The antibody Fv covers a largely helical surface of its target, a STAS domain protein from Methanoregulaceae. Exposed glutamates lie beside a hydrophobic patch there, with small polar residues around the rim.

Target sequence: MELQCENRGEIRVVRVSGRIDSSNADEFSRDIRRVITGGSRQLLLDFAGVPYINSAGLRAVLVAAKSLKMPGDRCVICGLSPEVKEIFELAGFMNILRTYPSVDDAITHW

Starting Fv: VH: EVQLLESGGGLVQPGGSLRLTCATSGFSISNFYMSWVRQAPGKGLEWVSSYSGSLDRTYYADSVKGRFTISRDNSKSTLSLHMNSLRAEDSALYFCAKLTFLPASEDSLTSWGQGTLVTVSS VL: DIQMTQSPSTLSASVGDRVTITCRASQSTDGDIAWYQQKPGKAPKLLIYTTNNLESGVPSRFSGSGSGTEFTLTISSLQPDDFATYYCQHYSPRSFTFGQGTKVEIK

Predicted starting complex, target first:
Amino acid sequence: MELQCENRGEIRVVRVSGRIDSSNADEFSRDIRRVITGGSRQLLLDFAGVPYINSAGLRAVLVAAKSLKMPGDRCVICGLSPEVKEIFELAGFMNILRTYPSVDDAITHW
Amino acid sequence: EVQLLESGGGLVQPGGSLRLTCATSGFSISNFYMSWVRQAPGKGLEWVSSYSGSLDRTYYADSVKGRFTISRDNSKSTLSLHMNSLRAEDSALYFCAKLTFLPASEDSLTSWGQGTLVTVSS
Amino acid sequence: DIQMTQSPSTLSASVGDRVTITCRASQSTDGDIAWYQQKPGKAPKLLIYTTNNLESGVPSRFSGSGSGTEFTLTISSLQPDDFATYYCQHYSPRSFTFGQGTKVEIK
């Protein structure tokens, strides 16, 4: 599991690659937290390279989203595979997180 | 307030058919994984079927595949279970459930209806 | 599908007792295990999700633990309201599997 970061204007785009399971969920949590403490308040998580995420990984996403609670803050998800999207739905995330098919779609509707 | 109310249960002969309906309110049914779970008298819980709102996908327990069909009507906020070729072992209290497994908001909490009774006997 | 084997089937206990219920999965899981309480004539109530997280409004005397194939629900000090049947459940988008249930009765 790897994170690659880039900026699109004020938006911090974090590309996630690989499985997020019990072997690396703690590392994923720390890496996401590091991006946020680095000052990014406009966060786009690109999951196009993520074939699977477990409940611990989902909790890390929720913690990140909740930490961006100030007016003007934003945490958006894109690139969910059908299988991962069902995991988000089963957890109840579709009700609270804005998702888009791709990075370009998310930025266009920012 | 989240509410789920099942209806359509009753007495039916083996080989017969029945349609269960779950009326929902207080949430957007299209945002949640919706399920049917049954419990035969004096027995444990058994998952029957689920409808994935985001993907329009259906899933079934092996015991009911090919006989039961789950469907959803977003405009009426209802979940349905069409049951065909009913057997005695299908006799149970059938619950409708909004299943969620990570706290995001109060509207995200798992909720169950009170159930509707199906009795299959000759 | 993952099968869940729950034990014991019935447990007799007194108010104040520590109660432990065990659930074993047929293969290793990634911790997607829930626990439910059900009282006669009522729908199940979710207590624990994702192995060890309490649902909103559930008393802190309930706790969950486990990993891999073995999971437990613990009630640290049994109260009169806790006499009920308890179910474990493995969940995934494709299927849900319940244990057979454990009835907790007054001794």
């Amino acid at each position: 599991m790897e994170l690659q970061c880039e900026n699109r204007g004020e938006i911090r785009v974090v590309r996630v690659s690989g499985r997020i399971d019990s072997s690396n969920a703690d590392e994923f949590s720390r890496d996401i937290r590091r991006v946020i403490t680095g000052g990014s308040r406009q966060l786009l998580l690109d999951f196009a390279g993520v074939p699977y995420i477990n409940s611990a990984g989902l909790r890390a996403v929720l913690v990140a989203a909740k930490s961006l609670k100030m007016p003007g803050d934003r945490c958006v998800i894109c690139g969910l595979s059908p299988e991962v999207k069902e995991i988000f739905e089963l957890a109840g995330f579709m009700n609270i997180l804005r998702t888009y098919p791709s990075v370009d779609d998310a930025i266009t509707h920012w | 307030e989240v509410q789920l109310l099942e209806s359509g249960g009753g007495l039916v002969q083996p080989g017969g058919s029945l349609r269960l309906t779950c009326a929902t309110s207080g949430f957007s049914i299209s945002n949640f994984y919706m399920s049917w779970v049954r419990q035969a008298p004096g027995k444990g819980l058994e998952w029957v079927s689920s409808y994935s709102g985001s993907l329009d996908r259906t899933y079934y327990a092996d015991s009911v595949k090919g006989r039961f069909t789950i469907s959803r009507d977003n405009s009426k906020s209802t979940l349905s279970l069409h049951m065909n070729s009913l057997r005695a072992e299908d006799s149970a209290l059938y619950f409708c459930a909004k299943l969620t497994f990570l706290p995001a908001s109060e509207d995200s909490l798992t909720s169950w209806g009170q159930g509707t009774l199906v009795t299959v006997s000759s | 599908d993952i099968q869940m084997t729950q034990s014991p089937s019935t447990l007799s206990a007194s108010v104040g007792d520590r109660v432990t219920i065990t659930c074993r999965a047929s293969q290793s899981t990634d911790g997607d295990i829930a626990w439910y309480q059900q009282k006669p004539g009522k729908a199940p109530k979710l207590l624990i999700y994702t192995t060890n997280n309490l649902e909103s409004g559930v008393p802190s005397r309930f706790s969950g633990s486990g990993s891999g194939t073995e999971f437990t629900l613990t009630i640290s000090s049994l109260q009169p309201d806790d006499f009920a049947t308890y179910y474990c459940q493995h969940y995934s988008p494709r299927s849900f599997t319940f244990g057979q249930g454990t009835k907790v009765e007054i001794k």

All structures and binding outcomes here are computational estimates, and none has been measured. Numbering is sequential along each chain and follows no antibody scheme.

## Design 1: heavy-chain 55

Heavy-chain p.Leu55Thr increases predicted affinity greatly over the start and is carried forward. In CDR-H2, leucine rests against target Pro82 and Glu86. Threonine keeps both contacts, reaches target Lys85 and hydrogen-bonds to Glu86, while heavy-chain Arg57 gains a salt bridge to target Glu83. A small hydroxyl side chain probably suits this charged helix better.

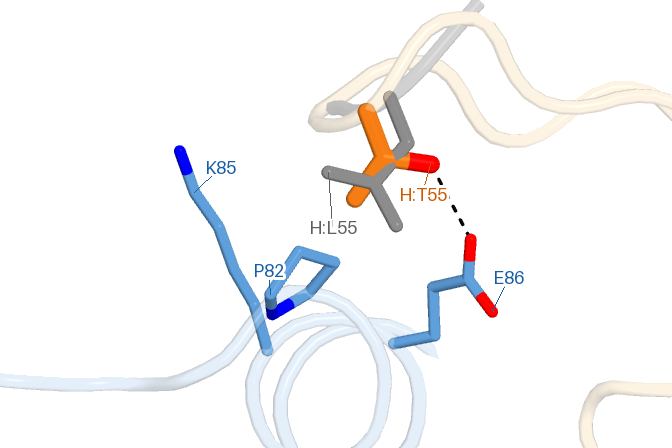
Heavy-chain p.Leu55Thr, with the old side chain in gray, the new in orange, and target Pro82, Lys85 and Glu86 in blue. Only one of the repeated predictions is pictured each time, with dashes for its possible hydrogen bonds; a bond that most other predictions lack is treated as absent in the text.

## Design 2: heavy-chain 99

With heavy-chain p.Leu99Ser, predicted affinity decreases sharply. This CDR-H3 leucine only grazes target Leu90, and the variant cannot be placed reliably on the target. Leucine may support the loop's shape in a way that small, polar serine cannot.

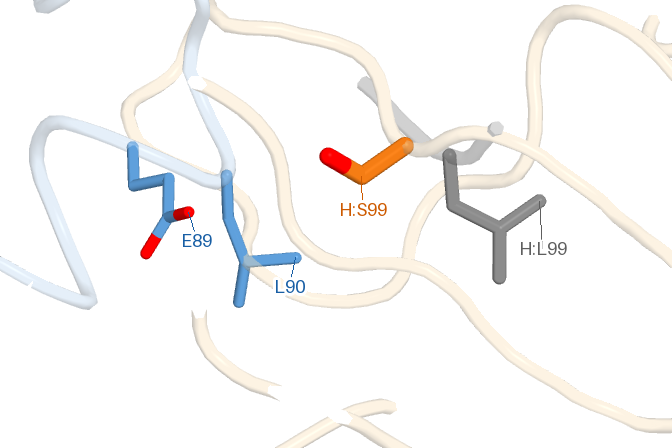
Heavy-chain p.Leu99Ser, overlaid on the earlier pose, with target Glu89 and Leu90.

## Design 3: heavy-chain 32 and 57

Heavy-chain p.Phe32Thr + p.Arg57His leaves predicted affinity about level. In CDR-H1, Thr32 replaces packing against target Asn95 with a hydrogen bond, and adds a backbone hydrogen bond to target Glu89. His57 gives up salt bridges to target Glu83 and Glu86 but hydrogen-bonds to the latter. Gains and losses may cancel.

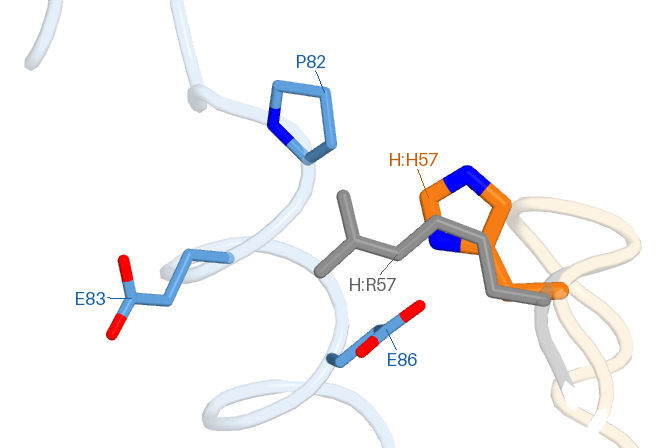
Heavy-chain p.Arg57His beside target Pro82, Glu83 and Glu86.

## Design 4: heavy-chain 33 and 55

Heavy-chain p.Tyr33Ile + p.Thr55Tyr decreases predicted affinity. Ile33 still meets target Glu89 and Leu90 but lacks tyrosine's contact with Glu86 and backbone hydrogen bond to Glu89. Tyr55 stays against target Pro82 and Lys85 without threonine's hydrogen bond to Glu86. Either replacement could be responsible.

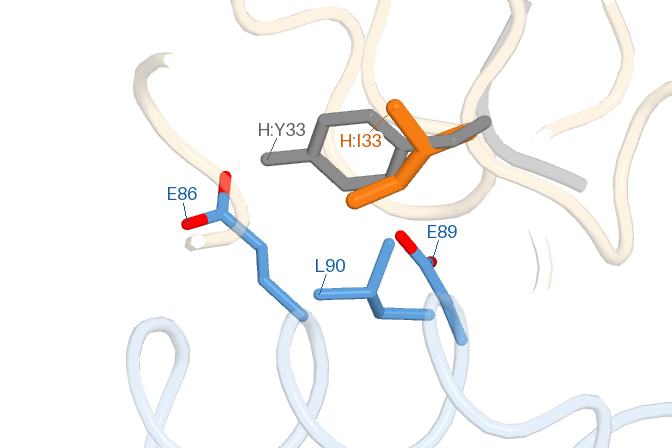
Heavy-chain p.Tyr33Ile with target Glu86, Glu89 and Leu90.

## Design 5: heavy-chain 101 and light-chain 92

For heavy-chain p.Phe101Glu + light-chain p.Ser92Phe, the decrease in predicted affinity is large. Glu101 retains phenylalanine's packing and main-chain hydrogen bond with target Leu90, which light-chain 92 only brushes before and after. Heavy-chain Arg57 loses its salt bridge to target Glu86. A carboxylate against leucine is plausibly costly, though the added light-chain bulk may also matter.

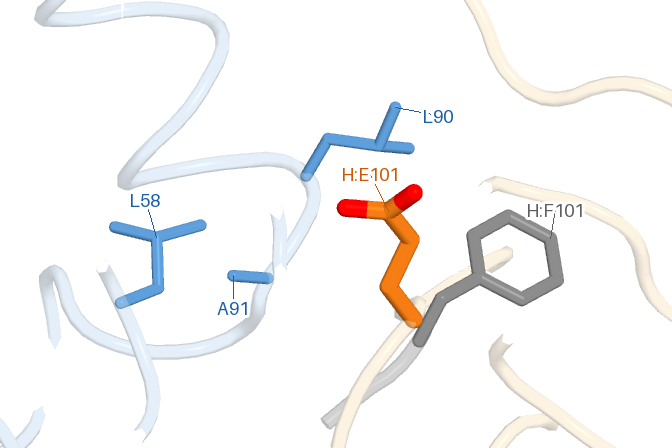
Heavy-chain p.Phe101Glu near target Leu58, Leu90 and Ala91.

## Design 6: heavy-chain 33 and 108

Heavy-chain p.Tyr33Arg + p.Ser108Asn makes little difference to predicted affinity. Arg33 lies against target Glu89 and Leu90, losing the Glu86 contact and the backbone hydrogen bond to Glu89. Asn108 hydrogen-bonds to target Asn95 and the Gly92 backbone, which serine scarcely reaches. These bonds may offset a loss at position 33, or simply add little.

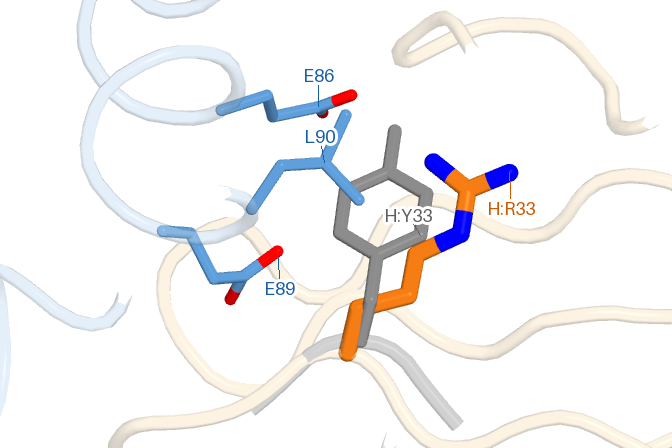
Heavy-chain p.Tyr33Arg with target Glu86, Glu89 and Leu90.

## Design 7: heavy-chain 54

Heavy-chain p.Ser54Arg decreases predicted affinity steeply. Serine hydrogen-bonds to target Glu89 through both backbone and side chain, and touches Lys85 and Met94. Arginine loses all of this and only skims target Gly92 and Asn95, while light-chain contacts with target Ser22 and Ser55 disappear. Although its charge complements glutamate, the long side chain seems to displace the Fv.

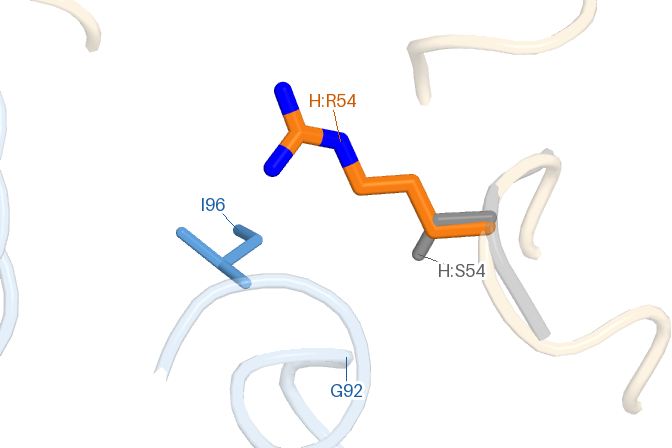
Heavy-chain p.Ser54Arg, with the old binder overlaid on the new pose, near target Gly92 and Ile96.

## Design 8: heavy-chain 54

After heavy-chain p.Ser54His, predicted affinity is essentially unchanged. Histidine preserves serine's hydrogen bonds to target Glu89 and fits against Lys85, Glu89 and Met94, although heavy-chain Tyr33 loses its backbone bond to that glutamate. A larger residue appears acceptable here if it still engages Glu89.

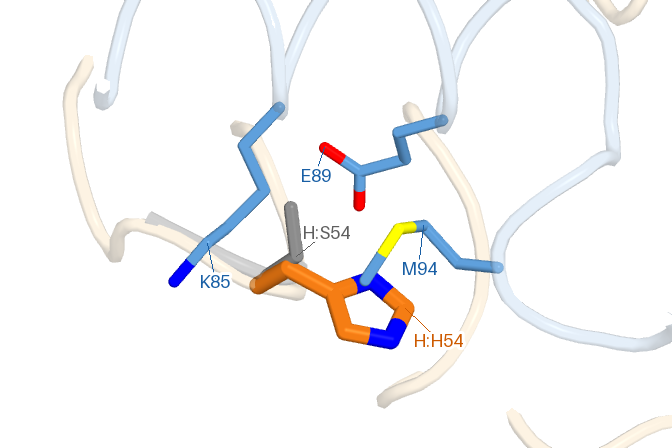
Heavy-chain p.Ser54His beside target Lys85, Glu89 and Met94.

## Design 9: light-chain 96

Light-chain p.Phe96Asn holds predicted affinity roughly steady. The CDR-L3 phenylalanine leans on target Leu90, whereas asparagine has no lasting target contact. Light-chain Tyr91 now meets Leu90, which may compensate by keeping that hydrophobic side chain covered.

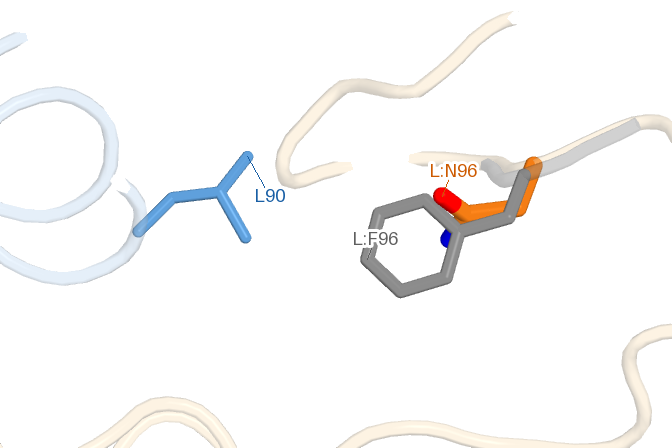
Light-chain p.Phe96Asn with target Leu90.

## Design 10: heavy-chain 102

With heavy-chain p.Leu102Met, predicted affinity stays about the same. Leucine contacts target Leu58, Ala91 and Phe93. Methionine keeps Leu58 and Ala91 but exchanges Phe93 for target Ser55 and Arg59. This patch seems to accept either nonpolar shape.

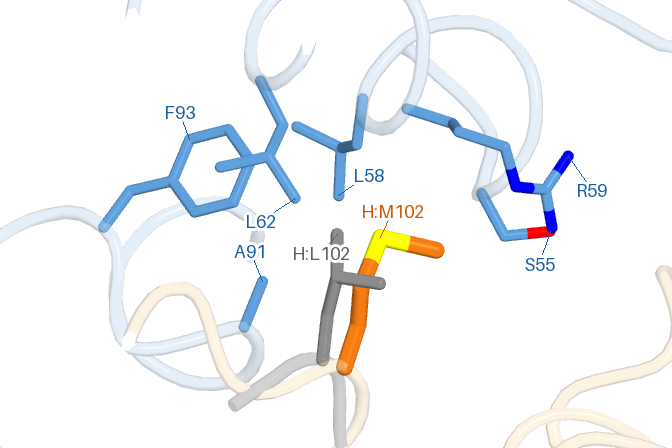
Heavy-chain p.Leu102Met among target Ser55, Leu58, Arg59, Leu62, Ala91 and Phe93.

## Design 11: heavy-chain 33 and light-chain 50

Heavy-chain p.Tyr33Leu + light-chain p.Thr50Tyr increases predicted affinity, and this succeeds design 1 as the best design so far. Of tyrosine's contacts, Leu33 retains only packing against target Glu89. In CDR-L2, Tyr50 sits against target Ser55 as threonine does. Heavy-chain Asn31 gains contact with target Met94, but that also occurs in designs that do not improve. The contacts do not explain the increase, and neither replacement can be credited alone.

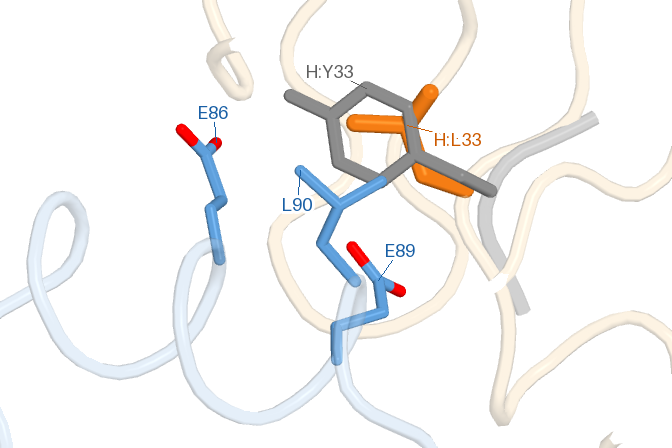
Heavy-chain p.Tyr33Leu with target Glu86, Glu89 and Leu90.

## Design 12: light-chain 93

Light-chain p.Pro93Ile brings a large decrease in predicted affinity. Proline lies across target Glu86, Ile87 and Leu90, while isoleucine reaches only Ile87. The compact ring, which restricts the backbone, probably fits CDR-L3 to the helix in a way that hydrophobicity alone cannot.

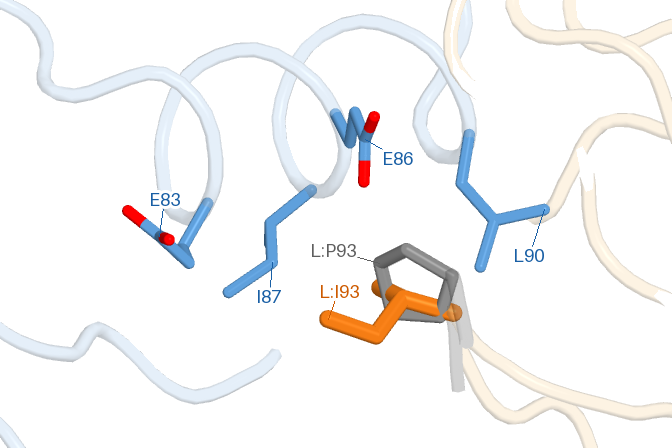
Light-chain p.Pro93Ile near target Glu83, Glu86, Ile87 and Leu90.

## Design 13: heavy-chain 99

Heavy-chain p.Leu99Met has no clear effect on predicted affinity. Both residues make only glancing contact with target Leu90. Set beside the serine result, this suggests that the position needs hydrophobic bulk to support the antibody's own structure.

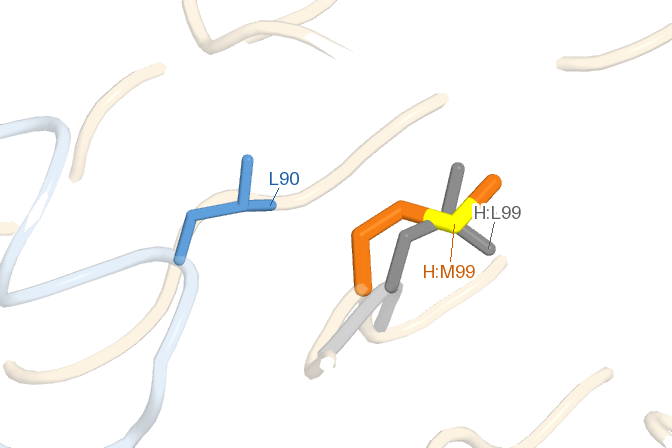
Heavy-chain p.Leu99Met with target Leu90.

## Design 14: light-chain 50

Under light-chain p.Tyr50Val, predicted affinity hardly moves. Valine maintains the contact with target Ser55, and heavy-chain Thr100 and Ser108 pick up contacts with target Gly92. The aromatic ring appears dispensable.

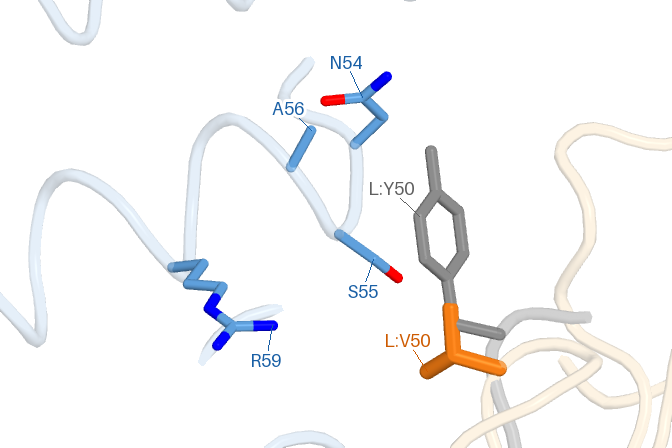
Light-chain p.Tyr50Val beside target Asn54, Ser55, Ala56 and Arg59.

## Design 15: heavy-chain 53 and light-chain 93

Heavy-chain p.Gly53Ala + light-chain p.Pro93Glu gives predicted affinity comparable to the best design so far. Ala53 keeps glycine's backbone hydrogen bond to target Glu89. Glu93 holds on to target Glu86 and Ile87 but loses Leu90. This pair alone cannot distinguish neutral replacements from opposing ones.

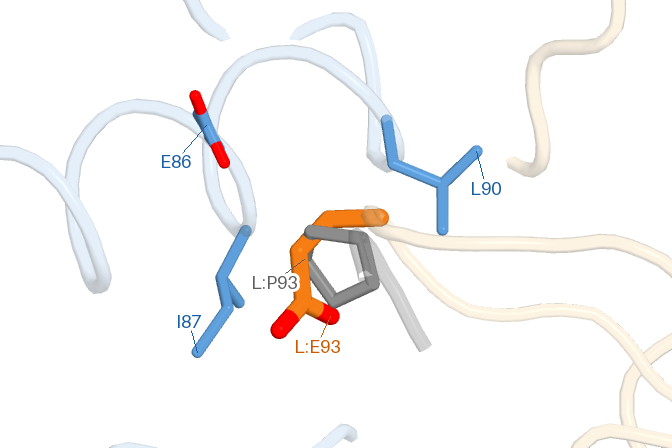
Light-chain p.Pro93Glu with target Glu86, Ile87 and Leu90.

## Design 16: heavy-chain 52

With heavy-chain p.Ser52Lys, predicted affinity decreases greatly. Serine tucks against target Glu86 and hydrogen-bonds to Glu89. The lysine variant has no dependable binding geometry, so its contacts are unknown. There is probably too little room for it, however attractive the nearby negative charge.

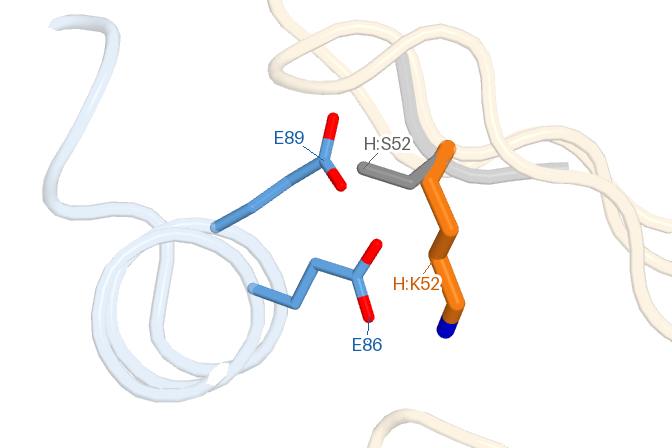
Heavy-chain p.Ser52Lys with target Glu86 and Glu89.

## Design 17: heavy-chain 53

On its own, heavy-chain p.Gly53Ala increases predicted affinity over design 11 and is carried forward. The backbone hydrogen bond to target Glu89 persists, and no new contact explains the gain. Alanine may steady CDR-H2 by limiting backbone freedom. The result implies that light-chain Glu93 cancels this benefit in design 15, perhaps through its charge or the loss of proline's fit.

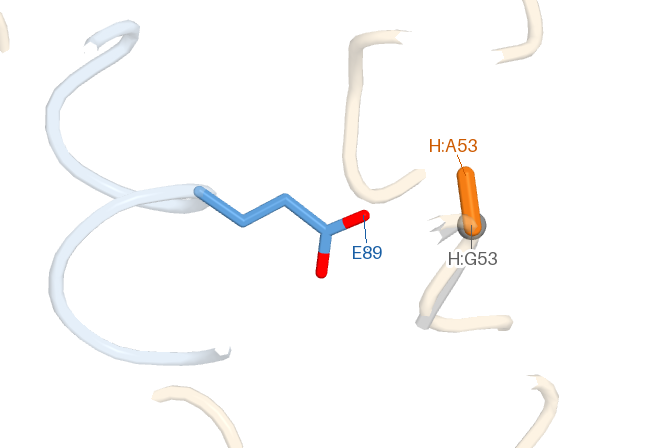
Heavy-chain p.Gly53Ala beside target Glu89.

## Design 18: heavy-chain 100

Heavy-chain p.Thr100Asp decreases predicted affinity. Threonine lightly touches target Glu89 through Gly92, and aspartate no longer reaches Glu89. Neighboring residues gain contacts, including a main-chain hydrogen bond between heavy-chain Leu102 and target Ala91. The cost of a negative charge near that glutamate may outweigh them.

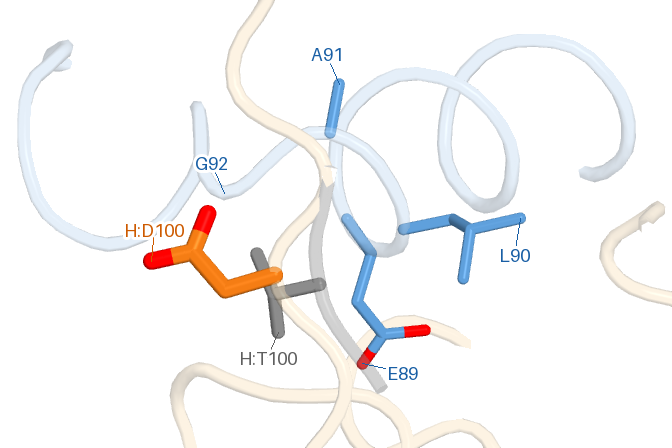
Heavy-chain p.Thr100Asp near target Glu89, Leu90, Ala91 and Gly92.

## The best design overall

Design 17 ranks highest, with predicted affinity far above the start. It carries heavy-chain p.Tyr33Leu + p.Gly53Ala + p.Leu55Thr and light-chain p.Thr50Tyr.

Final Fv: VH: EVQLLESGGGLVQPGGSLRLTCATSGFSISNFLMSWVRQAPGKGLEWVSSYSASTDRTYYADSVKGRFTISRDNSKSTLSLHMNSLRAEDSALYFCAKLTFLPASEDSLTSWGQGTLVTVSS VL: DIQMTQSPSTLSASVGDRVTITCRASQSTDGDIAWYQQKPGKAPKLLIYYTNNLESGVPSRFSGSGSGTEFTLTISSLQPDDFATYYCQHYSPRSFTFGQGTKVEIK

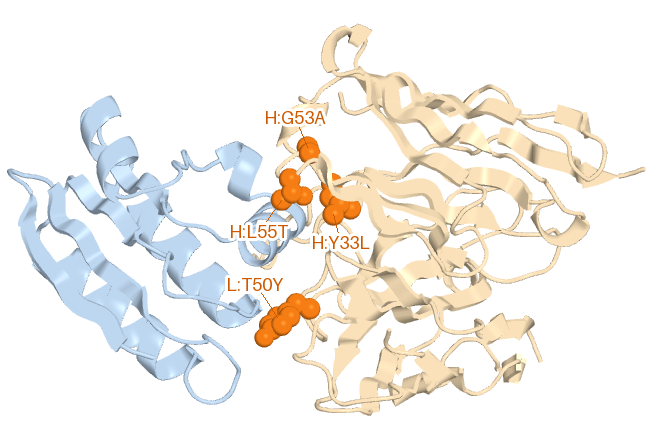
The final complex, with the target in pale blue, the Fv in pale orange and side chains that differ from the start as orange spheres.

## What this target wants

The predictions favor compact hydrogen-bonding residues against the target's acidic helix. Heavy-chain Ser52, Ser54 and the Ala53 backbone engage target Glu89, while heavy-chain Thr55 and Tyr59 engage target Glu86. Heavy-chain Arg57 pairs with target Glu83. Within this loop, alanine is preferred to glycine at 53 and threonine to leucine at 55, and histidine is tolerated at 54.

Next to the glutamates, they favor nonpolar cover. Heavy-chain Phe101 and light-chain Pro93 and Phe96 surround target Leu90, and heavy-chain Leu102 and Pro103 together cover target Leu58, Leu62, Ala91 and Phe93. Proline is the preferred residue tried at light-chain 93, while leucine or methionine serves at heavy-chain 99 and 102. At the rim, light-chain Asp30 and Asp32 hydrogen-bond to target Tyr52 and Ser55, and heavy-chain Asn31 to target Asn95. Light-chain 50 and 96 allow some variation.

The predictions argue against lysine at heavy-chain 52 and arginine at 54 despite the acidic surface, and against serine at heavy-chain 99 or isoleucine at light-chain 93. They also disfavor negative charge at heavy-chain 100, and possibly at 101, where it appears only alongside another replacement.